# Fitting a helical minibinder to a single-stranded DNA-binding protein

The surface this binder covers is mostly β-strand, with adjoining loops and a patch at the C-terminus, and it mixes exposed tryptophans and aliphatic side chains with arginines and acids. It belongs to a bacterial single-stranded DNA-binding protein. The binder, 67 residues long, meets it mainly with its first two helices. All structures and outcomes here come from computer prediction, not from measurement.

Target: MNLNKAMIIGNVTRDPDSRTTSGGQTVALFSVATNRAWTDPSGAKKEQVEFHSVVAWRKLAEIVSQYVKKGAKIFVEGRLQTRSWDDPSGQKKYRTEIVAENIIMLDRKPAADKVSEEAPAPQEAPAAAEPEINVEDIPF

Starting binder: GDSDEAFEAMLRLLKSIAEDLAEGGISSEDALEILEFRAEFYKDEFEVDDEDLERLKEAFKEFLEES

In silico complex, binder last:
């Protein structure tokens, strides 16, 4: 038995990029920032930001492209995928992505147009990504 | 060169993605489009200019044809 699951809540760092291919494959790429704050043994306050690469496919990618924008607070649940390769100097490099299986927008903007600074408003469904993601919508 | 180093690093990352796309049964045509999209997404991070981006796209056509 194995488990590969990652769950994060954070802010989208820039508008997602998306593409639909000629064959109908849709993919979206974006990054989520998470903050961690603590006090170290000397009493100094510390803060660390982590950036998480997220890839979404098919239906979920379409939802991301329509509703997710820079600064959005979102929940992302998915699996980790790590790639490695050797750079020209022979040093091994790594990149880890979260392959999204569920995305929930946590600070969805109201339907009414706003011209000033905006606060998140409760979003009545369907703004939450429907929890059912068919695994057939993730090509690998 | 430094620009050659950036090109090679991105090429190797994108070949890894191409292998996964092939394993997932993505057609060569769709795989090429996805690889081009991913290359453009990463170009600023890897500091790849437009000329090297075109070289990458051509290399993908050759790689997918040999697969």
């Amino acid at each position: 038995m194995n488990l590969n699951k990652a769950m994060i809540i954070g802010n989208v760092t820039r508008d997602p990029d998306s593409r639909t291919t000629s064959g109908g494959q849709t993919v979206a790429l974006f990054s989520v920032a998470t903050n961690r704050a603590w006090t170290d043994p000397s009493g100094a306050k510390k803060e660390q930001v982590e950036f998480h690469s997220v890839v979404a496919w098919r239906k979920l990618a379409e939802i991301v492209s329509q509703y997710v924008k820079k600064g959005a607070k979102i929940f992302v649940e998915g699996r980790l995928q790590t790639r490695s390769w050797d750079d020209p100097s022979g040093q091994k490099k790594y990149r880890t992505e979260i392959v999204a299986e569920n995305i929930i927008m946590l600070d969805r903007k109201p339907a009414a147009d706003k011209v000033s600074e905006e606060a998140p408003a409760p979003q009545e469904a369907p703004a939450a990504a429907e929890p059912e993601i068919n695994v057939e919508d993730i090509p690998f | 060169g430094d620009s050659d180093e950036a090109f090679e690093a991105m090429l190797r990352l994108l070949k890894s993605i191409a292998e996964d796309l092939a394993e997932g049964g993505i057609s060569s045509e769709d795989a090429l489009e996805i690889l081009e999209f991913r290359a453009e997404f990463y170009k600023d991070e890897f500091e790849v200019d437009d000329e090297d981006l075109e070289r990458l796209k051509e290399a993908f056509k050759e790689f997918l044809e040999e697969s």

Each round makes replacements in the reference, the best design so far, and is compared with it.

## Round 1

The binder receives Asp20Asn, Glu29Arg, Ile34Gly and Arg38Thr. On the target, Asp20 pairs with Arg83 and hydrogen-bonds to Gln81, Glu29 grazes Ser22, Ile34 rests on Thr21 and Trp57, and Arg38 pairs with Glu97.

If these replacements were made, binding would probably be badly compromised, so the reference stays. The variant has no reliable placement. Losing salt bridges and a hydrophobic side chain together is a plausible cause, though no one replacement can be blamed.

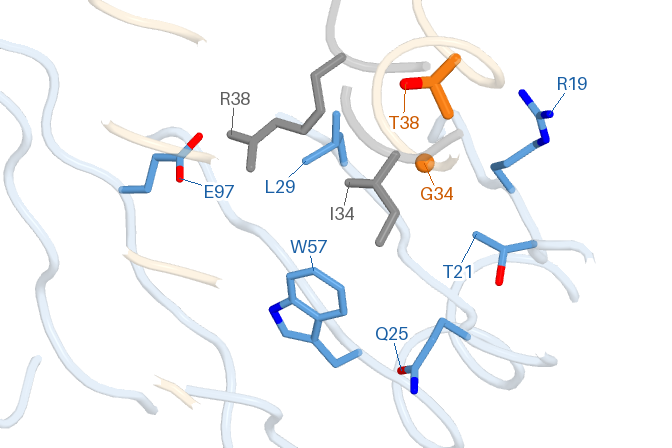
Arg38Thr and Ile34Gly overlaid on the earlier pose near target Leu29, Trp57 and Glu97, with old side chains gray, new ones orange and target residues blue. Each close-up shows one of several predicted models, with close polar atoms joined by dashes; a bond that most other predictions lack is treated as absent in the text.

## Round 2

Next come Glu5Tyr, Ser16Leu and Arg38Tyr. Binder Glu5 sits on target Pro88, near the like-charged Asp87, and Ser16 touches target Arg83. Arg38 lies on target Leu29 and pairs with Glu97, but is also close to Arg83.

With these replacements, predicted affinity rises sharply, and the variant becomes the reference. Tyr5 hydrogen-bonds to target Asp87, Leu16 covers Arg83 and Trp85, and Tyr38 keeps Leu29 while hydrogen-bonding to Glu97. Relief of charge repulsion and added hydrophobic packing probably help, in unknown shares.

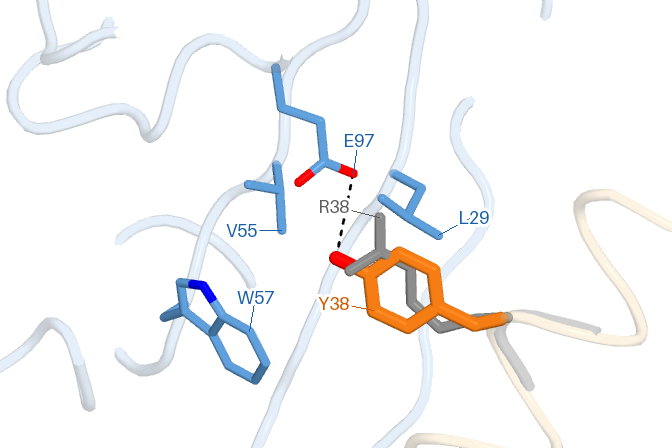
Arg38Tyr with target Leu29, Val55, Trp57 and Glu97.

## Round 3

This round combines Arg12Leu, Leu13Ser, Asp30Glu and Phe41Leu. Binder Arg12 hydrogen-bonds to the target backbone at Asp86 and Asp87, and Leu13 touches target Trp85. Asp30 hydrogen-bonds to target Thr21 and the Gly23 backbone, while Phe41 lies against target Asp17 and Leu29.

The predicted hold is far looser, and the set is dropped. No dependable pose emerges. Smaller side chains at 13 and 41 may leave gaps, and glutamate may be too long at 30.

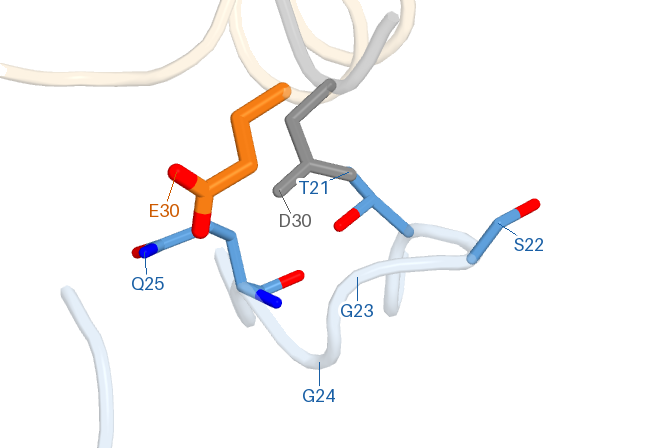
Asp30Glu overlaid on the earlier pose beside target Thr21, Gly23 and Gln25.

## Round 4

The only replacement is Leu13Tyr, in the binder's first helix, where leucine touches target Trp85.

Made alone, it would probably improve binding, and it enters the reference. Tyr13 packs against both Trp85 and Arg95 of the target. Binder Phe46 also gains contact with Trp85, while Arg12 loses it. The larger, flat ring likely fills the space between tryptophan and arginine better than leucine does.

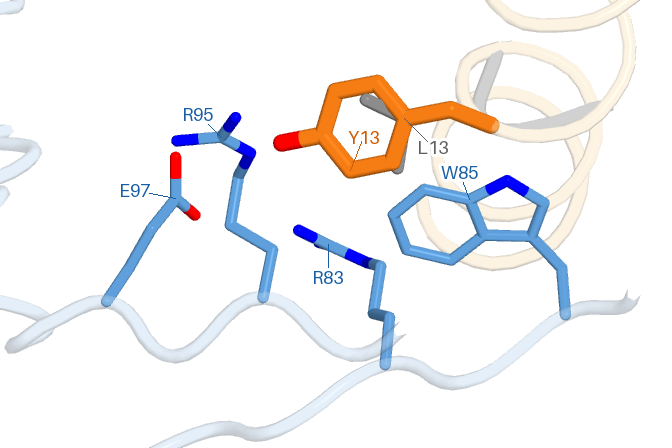
Leu13Tyr among target Arg83, Trp85, Arg95 and Glu97.

## Round 5

Here the replacements are Leu21Ala, Asp30Lys and Phe46Leu. Binder Leu21 rests on target Trp57 and Phe140, Asp30 hydrogen-bonds to target Thr21 and Gly23, and Phe46 touches target Trp85.

Predicted affinity falls steeply, so none is kept. The model cannot settle on a pose. Lysine cannot accept hydrogen bonds as aspartate does, and the other replacements trim packing against the target's aromatic rings; either could explain the loss.

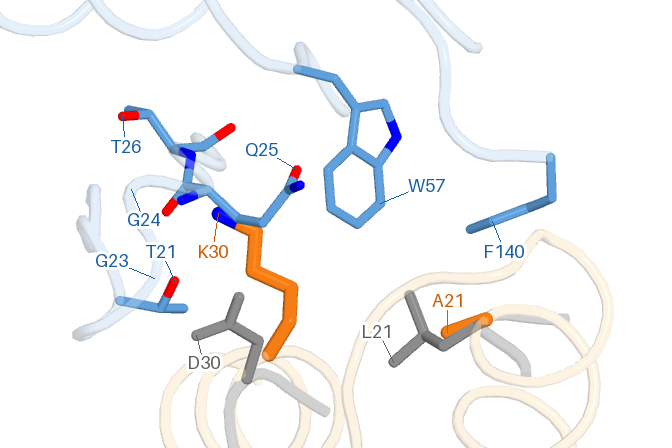
Asp30Lys and Leu21Ala overlaid on the earlier pose near target Thr21, Gly23, Trp57 and Phe140.

## Round 6

The binder takes Tyr5Ser, Leu16Phe, Asp20Glu and Phe46Tyr. On the target, Tyr5 engages Asp87 and Pro88, Leu16 covers Arg83 and Trp85, Asp20 bonds to Gln81 and Arg83, and Phe46 touches Trp85.

The expected effect is a much looser hold, and the reference stands. The binder shifts: Phe16 now meets target Gln81, Glu20 pairs with Arg79 and touches Trp57, and Tyr46 hydrogen-bonds to Arg83. Ser5 only brushes target Trp85, and packing on Pro88 is lost. Longer side chains at 16 and 20 may not fit the original arrangement, and the new contacts apparently do not compensate.

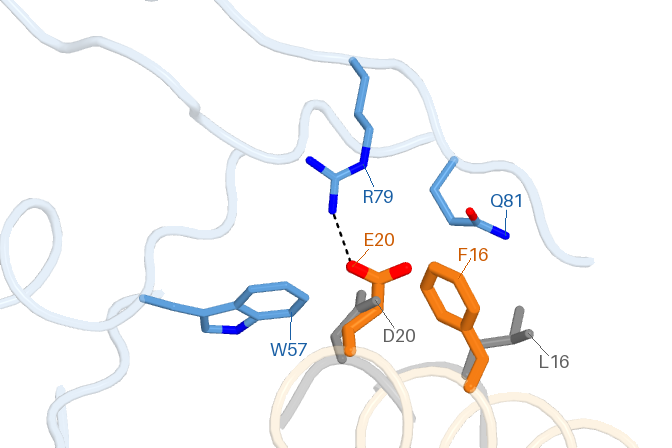
Asp20Glu and Leu16Phe near target Trp57, Arg79 and Gln81, with the old binder overlaid on the new pose.

## Round 7

Glu8Met, Arg12Gly and Glu45Asp are made together. Binder Glu8 touches target Pro88, Arg12 bonds to the target backbone at Asp86 and Asp87, and Glu45 pairs with target Arg95.

Binding would probably be much the same, so the reference is retained. Met8 still touches target Pro88 and Asp45 keeps the salt bridge, while Gly12 merely grazes Trp85. Arginine's hydrogen bonds seem dispensable, though new contacts from binder Tyr5, Ala9 and Tyr13 may offset their loss.

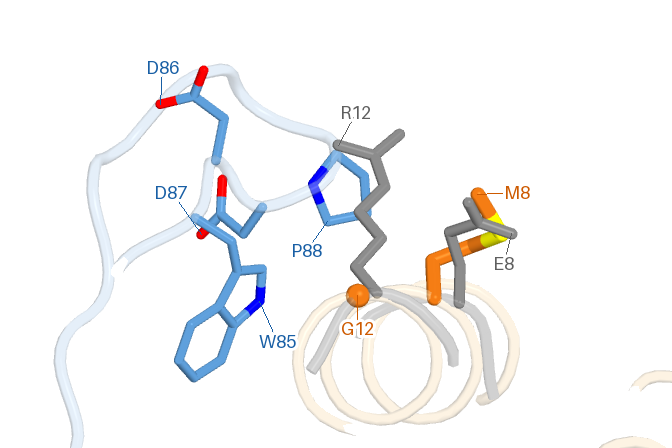
Arg12Gly and Glu8Met beside target Trp85, Asp86, Asp87 and Pro88.

## Round 8

Now Glu8Met is made alone, at the binder position lying against target Pro88.

Predicted affinity holds steady, and Glu8 stays. Methionine makes the same contact, suggesting that the proline has little preference between a charged neighbour and a nonpolar one.

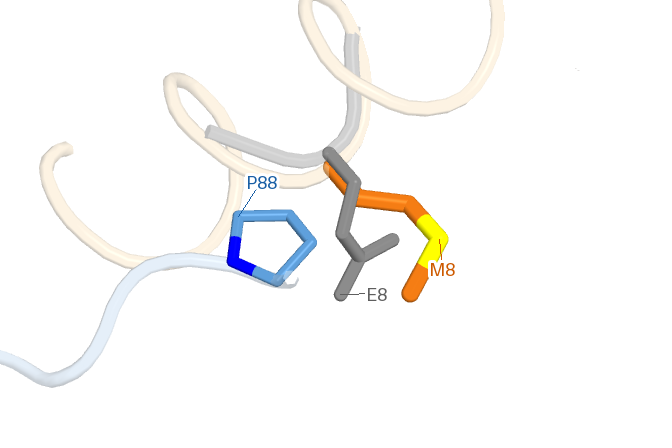
Glu8Met next to target Pro88.

## Round 9

The replacements are Ala9Asn, Ile17Val, Ser28Lys and Phe37Leu. Binder Ala9 touches target Pro88, Ile17 touches target Arg83, and Ser28 has no consistent partner. Phe37 spreads across target Asp17 to Arg19 and Val27 to Leu29.

The modelled hold is tighter, and this becomes the reference. Asn9 adds a hydrogen bond to target Trp85, Val17 keeps Arg83, Lys28 stays clear, and Leu37 covers nearly the same patch as phenylalanine. Binder Tyr13 also gains a hydrogen bond to Arg83. The added polar contacts may account for the gain, but no replacement is isolated.

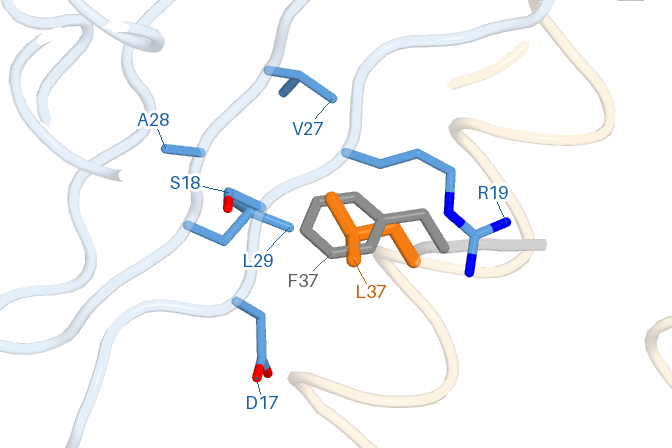
Phe37Leu against target Asp17, Ser18, Arg19, Val27 and Leu29.

## Round 10

Arg12Gly is tried by itself. The binder's arginine lies on target Trp85 and bonds to the backbone of Asp86 and Asp87.

Binding would probably be unaffected, and the arginine remains. Gly12 scarcely reaches Trp85, while binder Asn9 gains a backbone hydrogen bond to it and Leu16 reaches target Ser84. As in round 7, this well-connected side chain appears to add little overall.

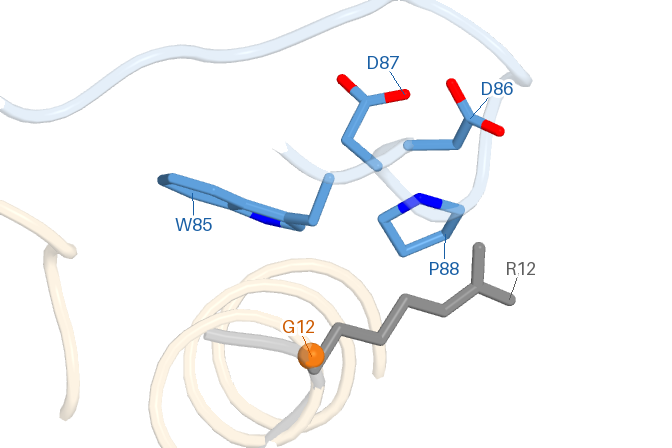
Arg12Gly beside target Trp85, Asp86, Asp87 and Pro88.

## Round 11

Glu45Asp shortens the acid in the binder's second helix that pairs with target Arg95.

Predicted affinity is essentially level, leaving the reference as it is. Asp45 keeps the salt bridge and packs against the arginine, whose flexibility probably accommodates either length.

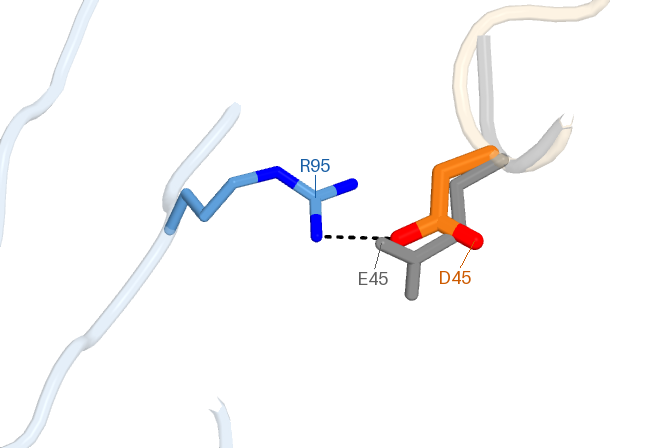
Glu45Asp with target Arg95.

## Round 12

Glu65Ala falls in the binder's third helix, where the glutamate has no lasting target contact.

The computed hold is neither tighter nor looser, as suits a position outside the interface, and the replacement is not adopted. Ala65 likewise finds no partner. Binder Glu33 loses a backbone hydrogen bond to target Arg19, with no evident link.

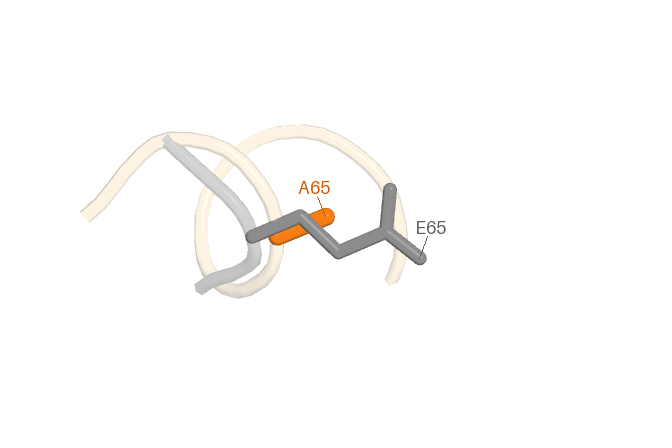
Glu65Ala, with no target residue close enough to draw.

## Round 13

Glu8Phe puts an aromatic ring where the binder's glutamate touches target Pro88.

Binding would probably stay about where it is, and Glu8 is kept. Phe8 makes only glancing contact with the proline. Taken with the methionine result, this suggests that extra hydrophobicity earns nothing here.

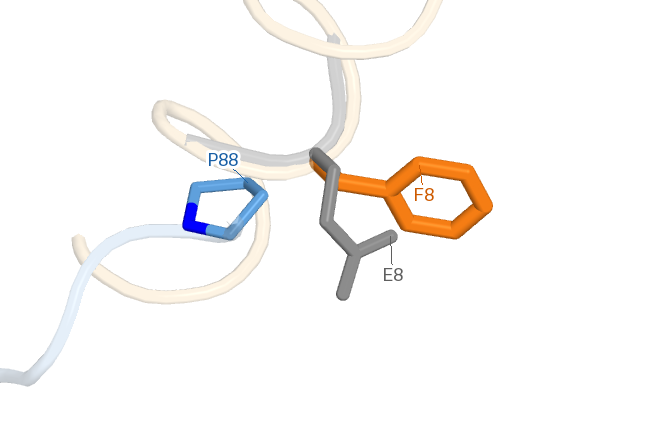
Glu8Phe next to target Pro88.

## Round 14

Ile34Leu, Tyr38Asp and Phe41Tyr all lie in the binder's second helix. On the target, Ile34 touches Thr21 and Trp57, Tyr38 covers Leu29 and bonds to Glu97, and Phe41 contacts Arg14, Asp17, Leu29 and Phe30.

Predicted affinity drops a long way, and the variant is discarded. It has no trustworthy pose. Asp38 would give up ring packing and put a negative charge beside target Glu97, making it the likeliest cause, although the other replacements are not cleared.

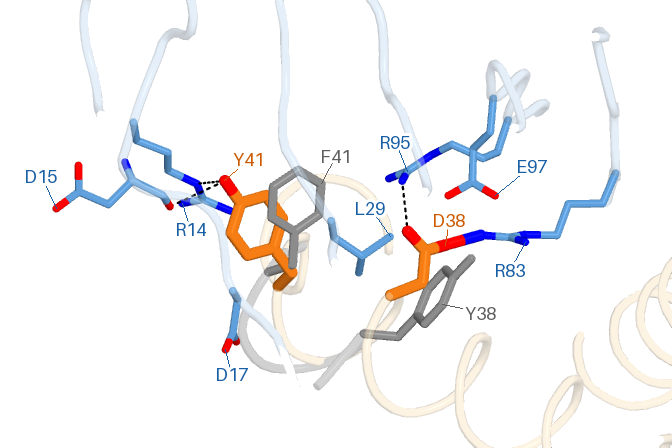
Phe41Tyr and Tyr38Asp near target Arg14, Asp17, Leu29 and Glu97.

## Round 15

This set is Asn9Asp, Tyr13Phe and Gly24Glu. Binder Asn9 bonds to target Trp85 and touches Pro88. Tyr13 packs on target Arg83, Trp85 and Arg95 and hydrogen-bonds to Arg83 and Glu97. Gly24 skims target Pro139 and Phe140.

The predicted hold is about equal, so the reference continues. Asp9 keeps its contacts and pairs with target Lys93, but sits near the like-charged Asp87. Phe13 loses the hydrogen bonds yet still packs on Trp85 and Arg95, suggesting that the ring matters more than the hydroxyl. Glu24 finds no partner, and binder residues 20, 21 and 26 lose contact with the target's C-terminus.

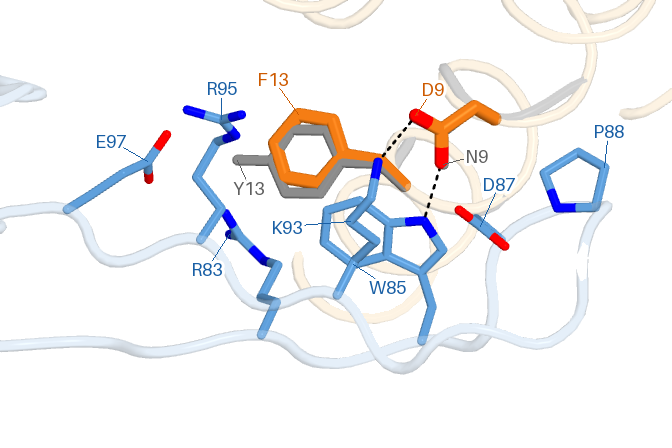
Tyr13Phe and Asn9Asp among target Arg83, Trp85, Asp87, Lys93 and Arg95.

## Round 16

The binder receives Gly1Ser, Glu8Met and Ile34Val. Gly1 has no regular partner, Glu8 touches target Pro88, and Ile34 rests on target Thr21 and Trp57.

Binding would probably be little changed, and the set is not carried forward. Ser1 stays free, Met8 keeps Pro88, and Val34 loses Thr21 but holds Trp57. A smaller β-branched side chain seems sufficient there.

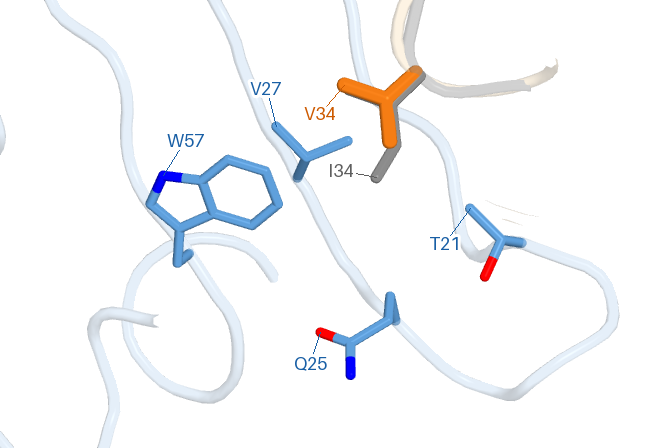
Ile34Val with target Thr21, Gln25, Val27 and Trp57.

## Round 17

Glu33Asp shortens a binder side chain that lies on target Thr21 and hydrogen-bonds to Ser22.

Predicted affinity barely moves, and Glu33 stays. Asp33 retains Thr21 and a backbone hydrogen bond to target Arg19 but no longer reaches Ser22. Those loop hydrogen bonds probably contribute little, perhaps because water competes for them.

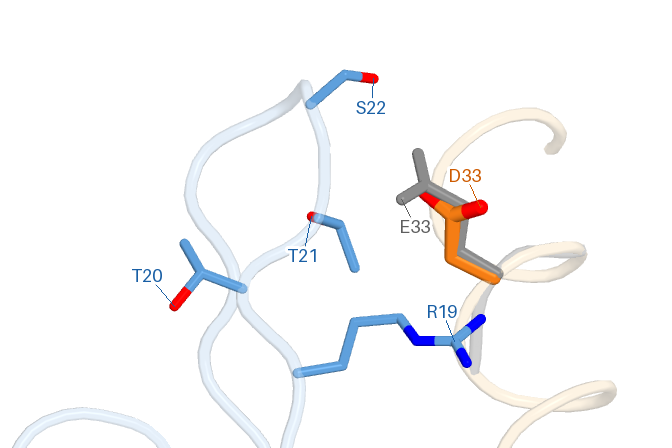
Glu33Asp beside target Arg19, Thr20, Thr21 and Ser22.

## What the target wants

The best design is the round 9 reference, with a confidently modelled interface and far better predicted binding than the start. It carries Glu5Tyr, Ala9Asn, Leu13Tyr, Ser16Leu, Ile17Val, Ser28Lys, Phe37Leu and Arg38Tyr.

Final binder: GDSDYAFENMLRYLKLVAEDLAEGGISKEDALEILELYAEFYKDEFEVDDEDLERLKEAFKEFLEES

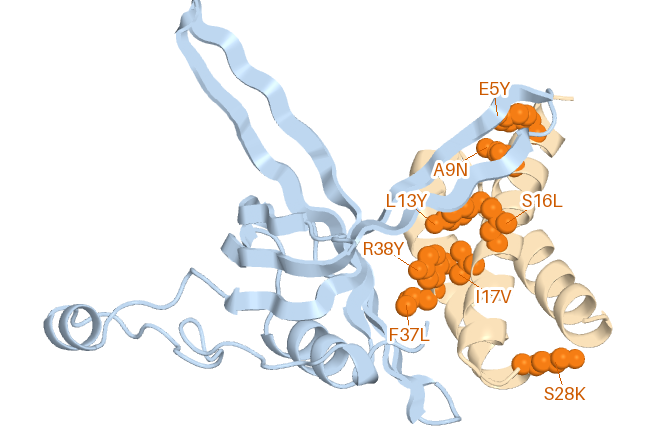
The final complex, with the target pale blue, the binder pale orange and side chains that differ from the start as orange spheres.

The predictions favor covering target Arg83, Trp85 and Arg95 with an aromatic ring at binder position 13, the only gain traced to a single replacement, flanked by Leu16 and Phe46. At the target's Trp85 to Pro88 stretch, they favor neutral Tyr5 and a small hydrogen-bonding residue at 9.

Along the second helix, they favor Leu37, Tyr38 and Phe41 over target Leu29, with Tyr38 and Tyr42 hydrogen-bonding to Glu97. Target Trp57 is met by Leu21 and by isoleucine or valine at 34, and Arg95 by either acid at 45. Binder positions 8, 12, 33 and 65 tolerate the replacements tried.

The predictions also favor keeping the short acids: Asp20 against target Gln81 and Arg83, and Asp30 against Thr21 and Gly23. Every variant altering either fares far worse, though always alongside other replacements. With the same caveat, they argue against an acid at 38, facing target Glu97, and against stripping binder positions 13, 21 or 34 down to very small side chains.